Researcher: The target is a CerR family C-terminal domain-containing protein from Snodgrassella: MNEFKESERGDLTRRALIDAAIKVFARDGFHAASTRELANSANVNLALINYYFKGKQGLYLAAFEEITTQIKSEIVPVEDKIRLCLEKYDWSTLDKDGRKEILLPLLLEMANTFLKLLTSDKTKEWAQLIMREQQEPTAAFEYVFSTFIRPMLTQIIRLIKVLRNTDEEEAAMITFSVFGLLAVWRVVRTGILRRMNWTTIGEEELQKILPVVHRNIISVVFA

The starting binder is a nanobody, numbered sequentially rather than by an antibody scheme: QVQLQESGGGLVQAGGSLRLSCTTSGFIYGIAAMSWFRQAPGEEREFVGRIGIYTGRTRYADSVKGRFTISRDNAKNTFYLQMNSLKTEDTAVYYCAAERPLGDPTYWGQGTQVTVSS

Backbone model:
């Protein structure tokens, strides 16, 4: 067996542990999840948790690293568009409508990206893990915040500062209100599905939701 | 991806009027403006007019100013080009376009033929 095949097998085993960790930690939380259950869920030897991750805490952090990497793969392209756009123009030369024409489409593109992530069945466990960490923060929250949340908030707050021609504190509070309009679709999902008589939030449902969310974001931003 | 479908083209006598429609598939997001372009045989695609999605501001090429009007029906995801006082020079394939900010490719429709006879 050559070095490529063993390296590939090790990568597959490491990934199996991370995938199992996301599911088990989302379901049970850090303290209730056992290393035996994690290994069994991944169909791997218990010793490999220590080998790859230096124990349960290391595997927990690795789960958040993986989640953050996947969220960033969706968010960073839009975040970069916002950053480049904000650097491109001398905003003092543009009137309110000029700023709106350039910046509002980008804000709404970011909102759509978040809405799709928040409503996807694929991200259910991710949302559960991140919500637990919001309630009782650990080093995992600090990693998610510094790596993904802070950079993204920085760009959106800058965008709203320019769009509203306002200070950073007001722009930040407007930004948090916009996230509230998005997060509701995850946080109260069961009630929404029951009230709307929907079985899921797929593409058809998103087509109905998006116009409403966009109007609400515009109202909040410009109130 | 946004898909655009033009309709309403056809044959019209000079001095007549025609209304083109551009319908978008699904909800349009990340779009800064909707534009109309036209292309006569053997010529480059020519700008006709533009409407800002969130501002409603319009701009028109000098050749159509005062004769053409762009409007929007948000409820139907539809944009219109009202063409009045048509001239034989207006004969072209007309395309609607969804313009995105900052380096993203413009979405183009397939086009609709307008023929103005003398």
């Amino acid at each position: 067996m050559n070095e490529f095949k063993e390296s590939e097998r090790g990568d597959l085993t490491r990934r199996a542990l991370i995938d199992a960790a996301i599911k088990v930690f989302a379901r049970d939380g850090f303290h209730a999840a056992s290393t035996r259950e994690l290994a069994n869920s991944a169909n791997v030897n218990l010793a490999l948790i220590n080998y790859y991750f230096k124990g349960k805490q290391g595997l927990y952090l690795a789960a958040f690293e993986e989640i953050t990497t996947q969220i960033k793969s969706e968010i960073v392209p839009v975040e970069d568009k916002i950053r480049l756009c904000l650097e491109k123009y001398d905003w003092s030369t543009l009137d309110k409508d000029g700023r709106k024409e350039i910046l509002l489409p980008l804000l709404l593109e970011m909102a759509n990206t978040f809405l799709k992530l928040l409503t996807s069945d694929k991200t259910k466990e991710w949302a559960q893990l991140i919500m637990r960490e919001q309630q009782e923060p650990t080093a995992a929250f600090e990693y998610v915040f510094s790596t993904f949340i802070r950079p993204m908030l920085t760009q959106i707050i800058r965008l709203i500062k320019v769009l509203r021609n306002t200070d950073e504190e007001e722009a930040a509070m407007i930004t948090f209100s916009v996230f509230g309009l998005l997060a509701v679709w995850r946080v109260v999902r069961t009630g929404i599905l029951r009230r709307m008589n929907w079985t899921t939030i797929g593409e058809e449902e998103l087509q109905k939701i998006l116009p409403v969310v966009h109007r609400n974001i515009i109202s909040v931003v410009f109130a | 991806q946004v898909q655009l479908q033009e309709s309403g083209g056809g044959l019209v006598q000079a001095g007549g009027s025609l209304r083109l429609s551009c319908t978008t598939s699904g909800f349009i997001y990340g779009i800064a403006a909707m534009s109309w372009f036209r292309q006569a045989p053997g010529e480059e695609r020519e700008f006709v007019g533009r409407i800002g999605i969130y501002t409603g501001r319009t701009r028109y090429a000098d050749s159509v100013k005062g004769r053409f009007t762009i409007s929007r029906d948000n409820a139907k995801n539809t944009f219109y080009l009202q063409m009045n006082s048509l001239k034989t020079e207006d004969t072209a394939v007309y395309y609607c376009a969804a313009e995105r900010p900052l380096g993203d490719p413009t979405y183009w429709g397939q086009g609709t033929q307008v023929t103005v006879s003398s």

Where does it sit?

Modeller: On a mostly helical surface. In CDR2, binder Y54 lies against target K100, L104, P105, L108 and I218. Binder T55 hydrogen-bonds to target E101, which also forms salt bridges with binder R50 and R57. CDR1 reaches target N112, Q207 and L210, while CDR3 meets target K81, C85, P105 and L106. All structures and binding outcomes here are computed, not measured.

Researcher: What does T55K+D104N do to the starting design?

Modeller: It is predicted to be severely damaging. Binder T55 had its hydrogen bond to target E101, and binder D104 a salt bridge to target K81. The variant cannot be placed reliably, so its contacts are unknown, and neither mutation can be blamed alone.

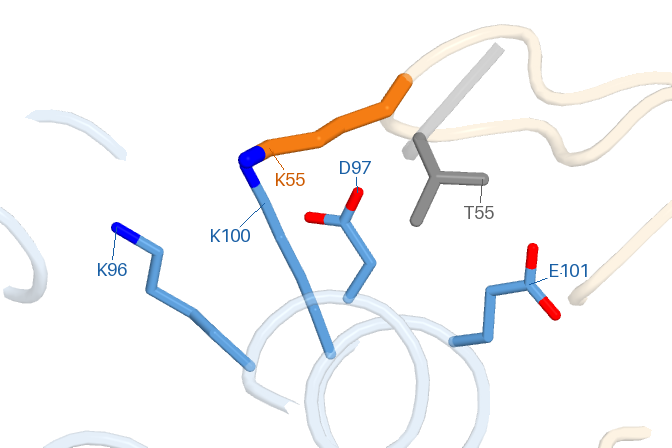
T55K is overlaid on the earlier pose, with the old side chain gray, the new one orange and target K96, D97, K100 and E101 blue. Each close-up shows one of several predicted models, with close polar atoms joined by dashes; a bond that most other predictions lack is treated as absent in the text.

Researcher: And G52F+G103F?

Modeller: That pair is predicted to be strongly advantageous, and becomes the incumbent on which further mutations are made. Binder F52 rests against target E101, which the glycine only grazed, and F103 finds target L84. Binder A32 gains target P105, although R50 loses its salt bridge. The rings plausibly fill space the glycines left empty, but their contributions cannot be separated.

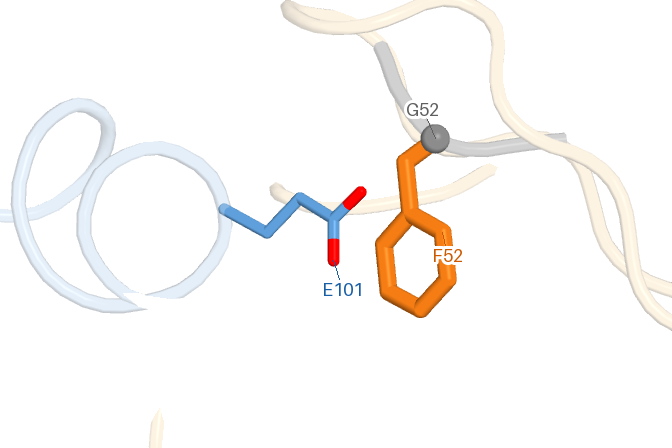
G52F is shown beside target E101.

Researcher: How does L102V fare?

Modeller: It is predicted to be advantageous and is carried forward. The leucine touched target C85 and K88; valine touches target C85 and Y89. The backbone of binder P101 gains a hydrogen bond to target K81, and binder F103 moves from target L84 to I102. Binder D104 loses both its salt bridge to target K81 and an unfavorable approach to target E109. The shorter side chain may let the whole loop settle better.

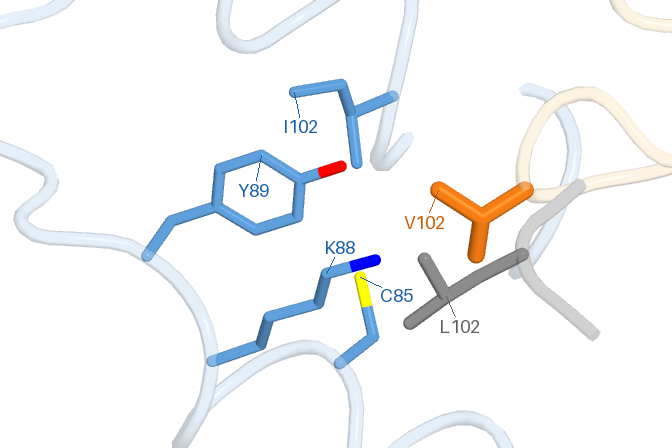
L102V appears among target C85, K88, Y89 and I102.

Researcher: What about Y29V+R57K?

Modeller: This variant is predicted to be damaging, so the incumbent stays. Binder position 29 trades target L210 for N112. At binder position 57, arginine's salt bridges to target D95 and E101 give way to lysine's with target D97. CDR3 also loses its hydrogen bond to target K81 and contact with target I102. Lysine may span the acidic groups less well than arginine's broad tip, though either mutation could be responsible.

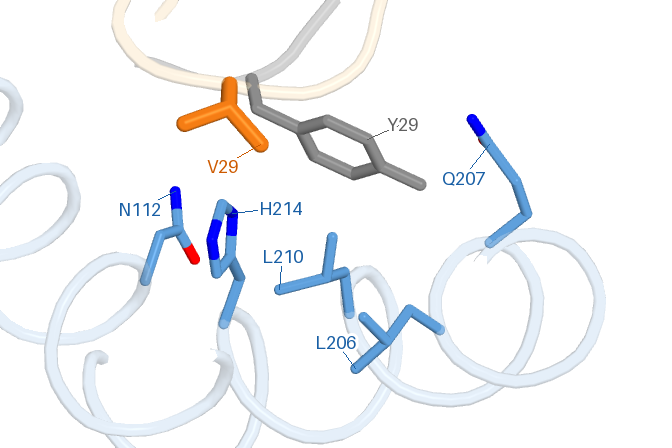
Y29V is drawn with target N112, L206, Q207, L210 and H214.

Researcher: What happens with T55R alone?

Modeller: It is predicted to be highly damaging, and is dropped. The threonine nestled against target D97, K100 and E101, whereas the variant has no dependable binding arrangement. Nearby acids might seem to invite a positive charge, but I infer that this spot suits a small hydrogen-bonding side chain.

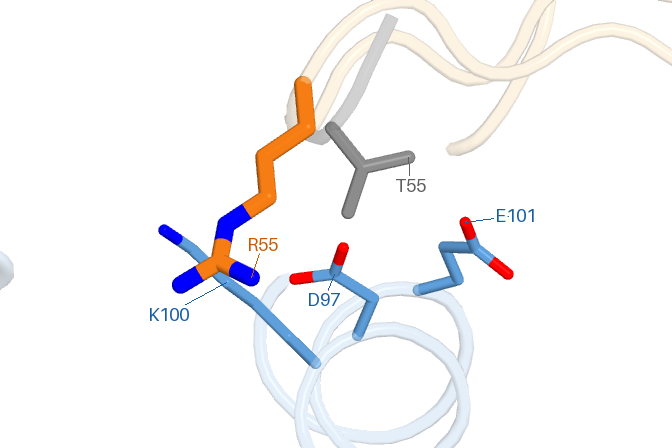
T55R is superimposed on the earlier pose beside target D97, K100 and E101.

Researcher: And G30P, in CDR1?

Modeller: Proline there is predicted to be advantageous, and joins the incumbent. Glycine only brushed target P105 and N112; proline sits against target L108 and E109. Binder F103 exchanges target I102 for K81, L84 and C85, while binder Y29 loses target L210 and binder P101 loses its backbone hydrogen bond. Proline adds nonpolar surface and restricts the backbone, and either could help.

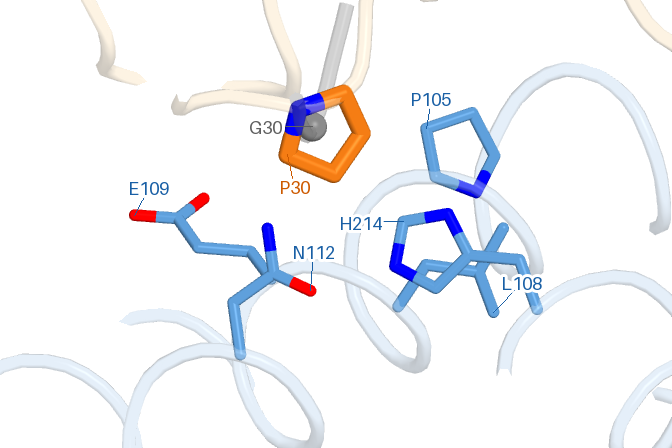
G30P is shown with target P105, L108, E109, N112 and H214.

Researcher: How does Y29H+A32F compare?

Modeller: The combination is predicted to be very damaging, leaving the incumbent in place. Binder position 29 stays marginal, with histidine skimming target N112 and K116. Binder A32 touched target P105, but phenylalanine meets target E101 instead. Binder P30 picks up target P105, and F103 loses target K88. The ring may be too bulky, though the histidine could also contribute.

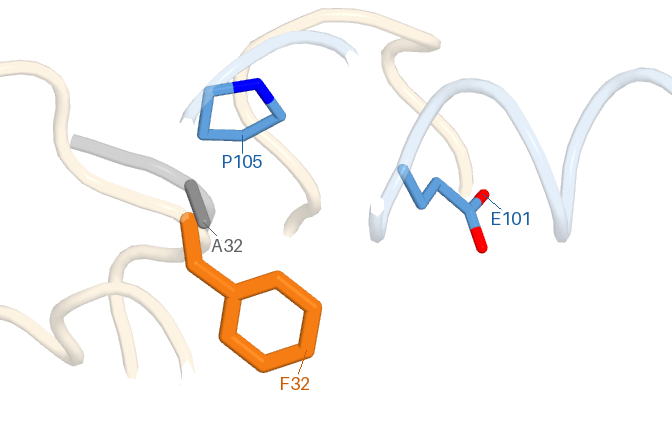
A32F appears beside target E101 and P105.

Researcher: What about A32Y by itself?

Modeller: It is predicted to be damaging and is not kept. Tyrosine gives up alanine's contact with target P105 for target E101 and I102, while binder P30 again gains target P105. With the mutation isolated, the case for a small residue here is firmer: reaching more of the target need not mean fitting it better.

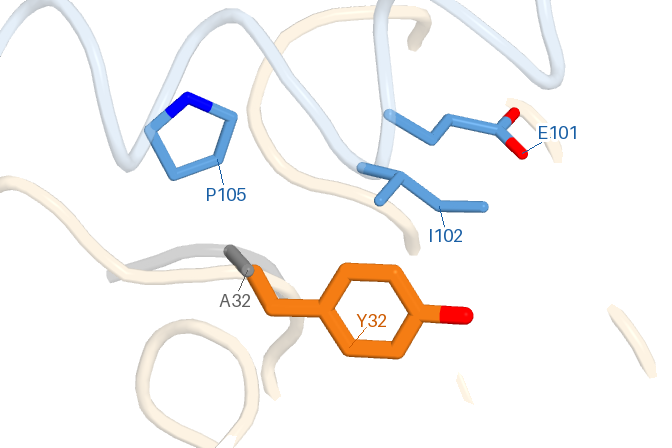
A32Y is drawn with target E101, I102 and P105.

Researcher: And Y54F+T55F, in CDR2?

Modeller: Together they are predicted to be severely damaging, and the incumbent stands. Binder Y54 covered the hydrophobic patch of target L104, P105, L108 and I218, while T55 hydrogen-bonded to target E101. No trustworthy placement emerges for the variant. Both hydroxyls disappear and position 55 grows, so the value of the tyrosine hydroxyl itself remains unknown.

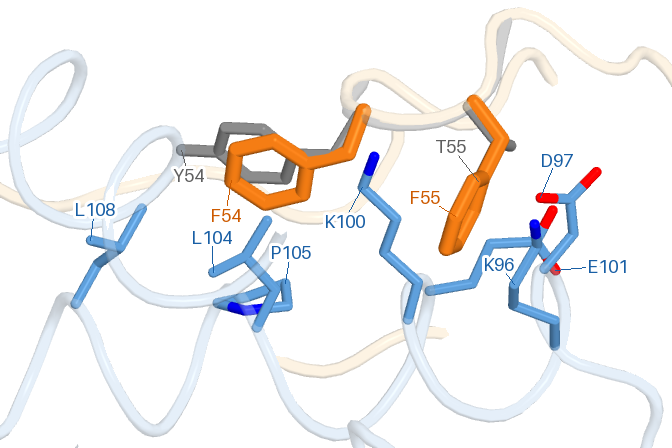
Y54F+T55F is laid onto the earlier pose near target D97, K100, E101, L104, P105 and L108.

Researcher: What does I28T+P30G do?

Modeller: This pair is predicted to be damaging and is set aside. The backbone of binder I28 hydrogen-bonded to target N112, and P30 lay against target L108 and E109. Neither replacement keeps a consistent contact. Threonine has the same backbone groups as isoleucine, so the lost bond suggests a shifted or looser loop, perhaps from restoring glycine.

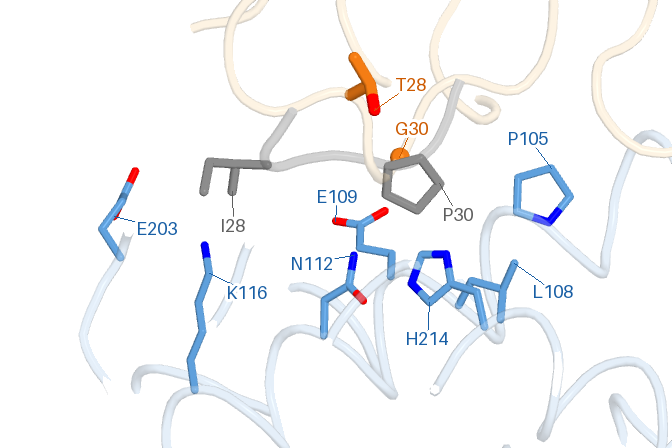
I28T+P30G is shown with target residues including P105, L108, E109 and N112.

Researcher: How about A32L+V102L?

Modeller: That variant is predicted to be strongly damaging, so neither mutation stays. Binder L32 only grazes target E101 and P105, where alanine sat against the latter. Binder position 102 moves from target C85 to K88, and binder F103 loses both of those target residues. This agrees with the earlier preference for smaller side chains at both positions, without showing which matters more.

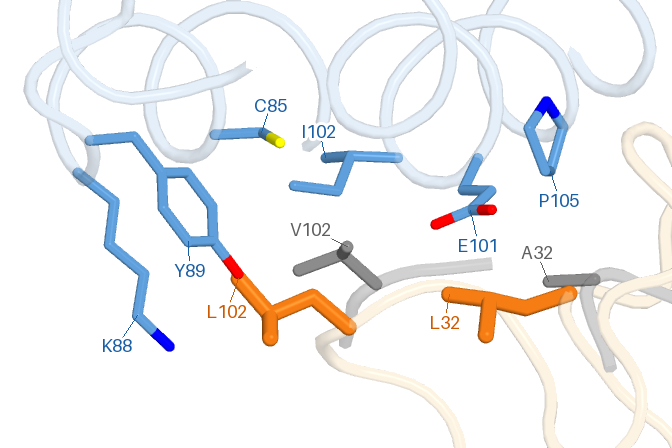
A32L+V102L appears with target C85, K88, Y89, E101, I102 and P105.

Researcher: What follows from R57E?

Modeller: The charge reversal is predicted to be highly damaging, and arginine is retained. Its salt bridges to target D95 and E101 vanish, and glutamate sits near the similarly charged target D97. Binder F103 also leaves target K81, L84 and C85 for I102. A new salt bridge from binder R100 to target E109 and a backbone hydrogen bond from binder P101 to target K81 do not compensate. Putting an acid into an acidic patch is the likely problem.

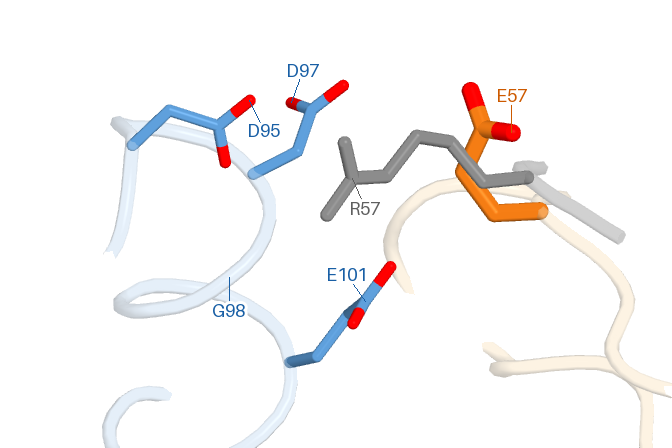
R57E is drawn beside target D95, D97, G98 and E101.

Researcher: And Y54W+T55N?

Modeller: These mutations are predicted to be very damaging, and the incumbent is unchanged. The original residues covered the target's hydrophobic patch and hydrogen-bonded to its E101. Tryptophan is still aromatic and asparagine still polar, but the variant's position is too uncertain for contacts to explain the result.

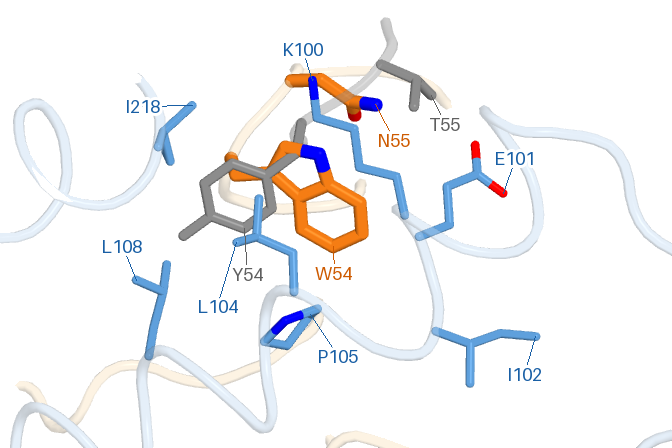
Y54W+T55N is shown with target K100, E101, I102, L104, P105, L108 and I218.

Researcher: What about F52I+P101D?

Modeller: The pair is predicted to be severely damaging and is discarded. Binder F52 leaned on target E101, and binder P101 on target P105, L106 and E109; the variant finds no convincing way to dock. Aspartate could repel target E109 or loosen CDR3, but losing the aromatic ring may matter too.

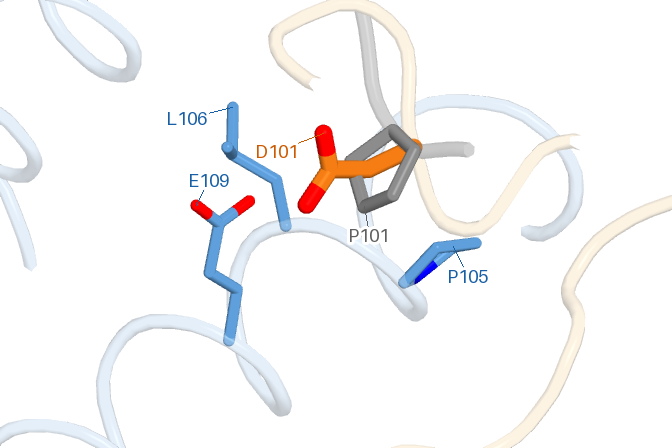
P101D is overlaid on the earlier pose with target P105, L106 and E109.

Researcher: Which design comes out best overall?

Modeller: The one carrying G30P+G52F+L102V+G103F. It is predicted to bind far better than the start, with a confidently modelled interface: QVQLQESGGGLVQAGGSLRLSCTTSGFIYPIAAMSWFRQAPGEEREFVGRIFIYTGRTRYADSVKGRFTISRDNAKNTFYLQMNSLKTEDTAVYYCAAERPVFDPTYWGQGTQVTVSS

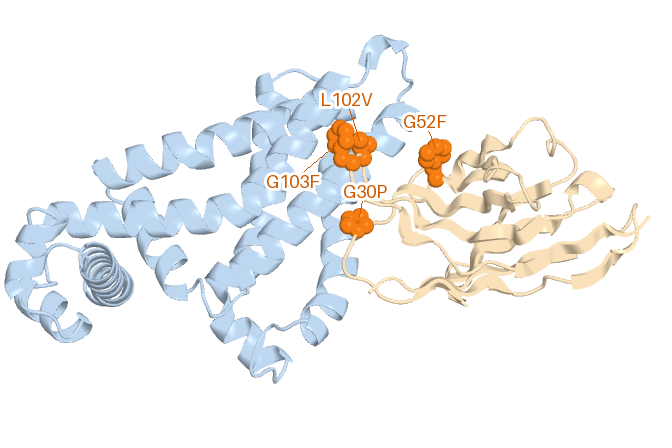
The whole final complex shows the target in pale blue, the binder in pale orange and side chains changed from the start as orange spheres.

Researcher: So what does this target want from a binder?

Modeller: The predictions favor a CDR2 that matches adjoining acidic and hydrophobic patches. Binder R57 pairs with target D95 and E101, compact T55 hydrogen-bonds to target E101, and Y54 covers target L104, P105, L108 and I218, although that tyrosine is never varied alone.

Around that core, they favor nonpolar side chains of suitable size: proline at binder position 30 against target L108 and E109, alanine at 32 against target P105, and valine at 102 against target C85. The binder's phenylalanines at 52 and 103 are supported as a pair, with F103 lying along target K81, L84, C85 and K88. Binder P101 keeps its place against target P105 and L106.

On the binder, the predictions argue most clearly against an acid at 57, a long basic residue at 55 and bulk at 32. Replacing Y54 or P101 also looks risky, though that evidence comes only from combined mutations.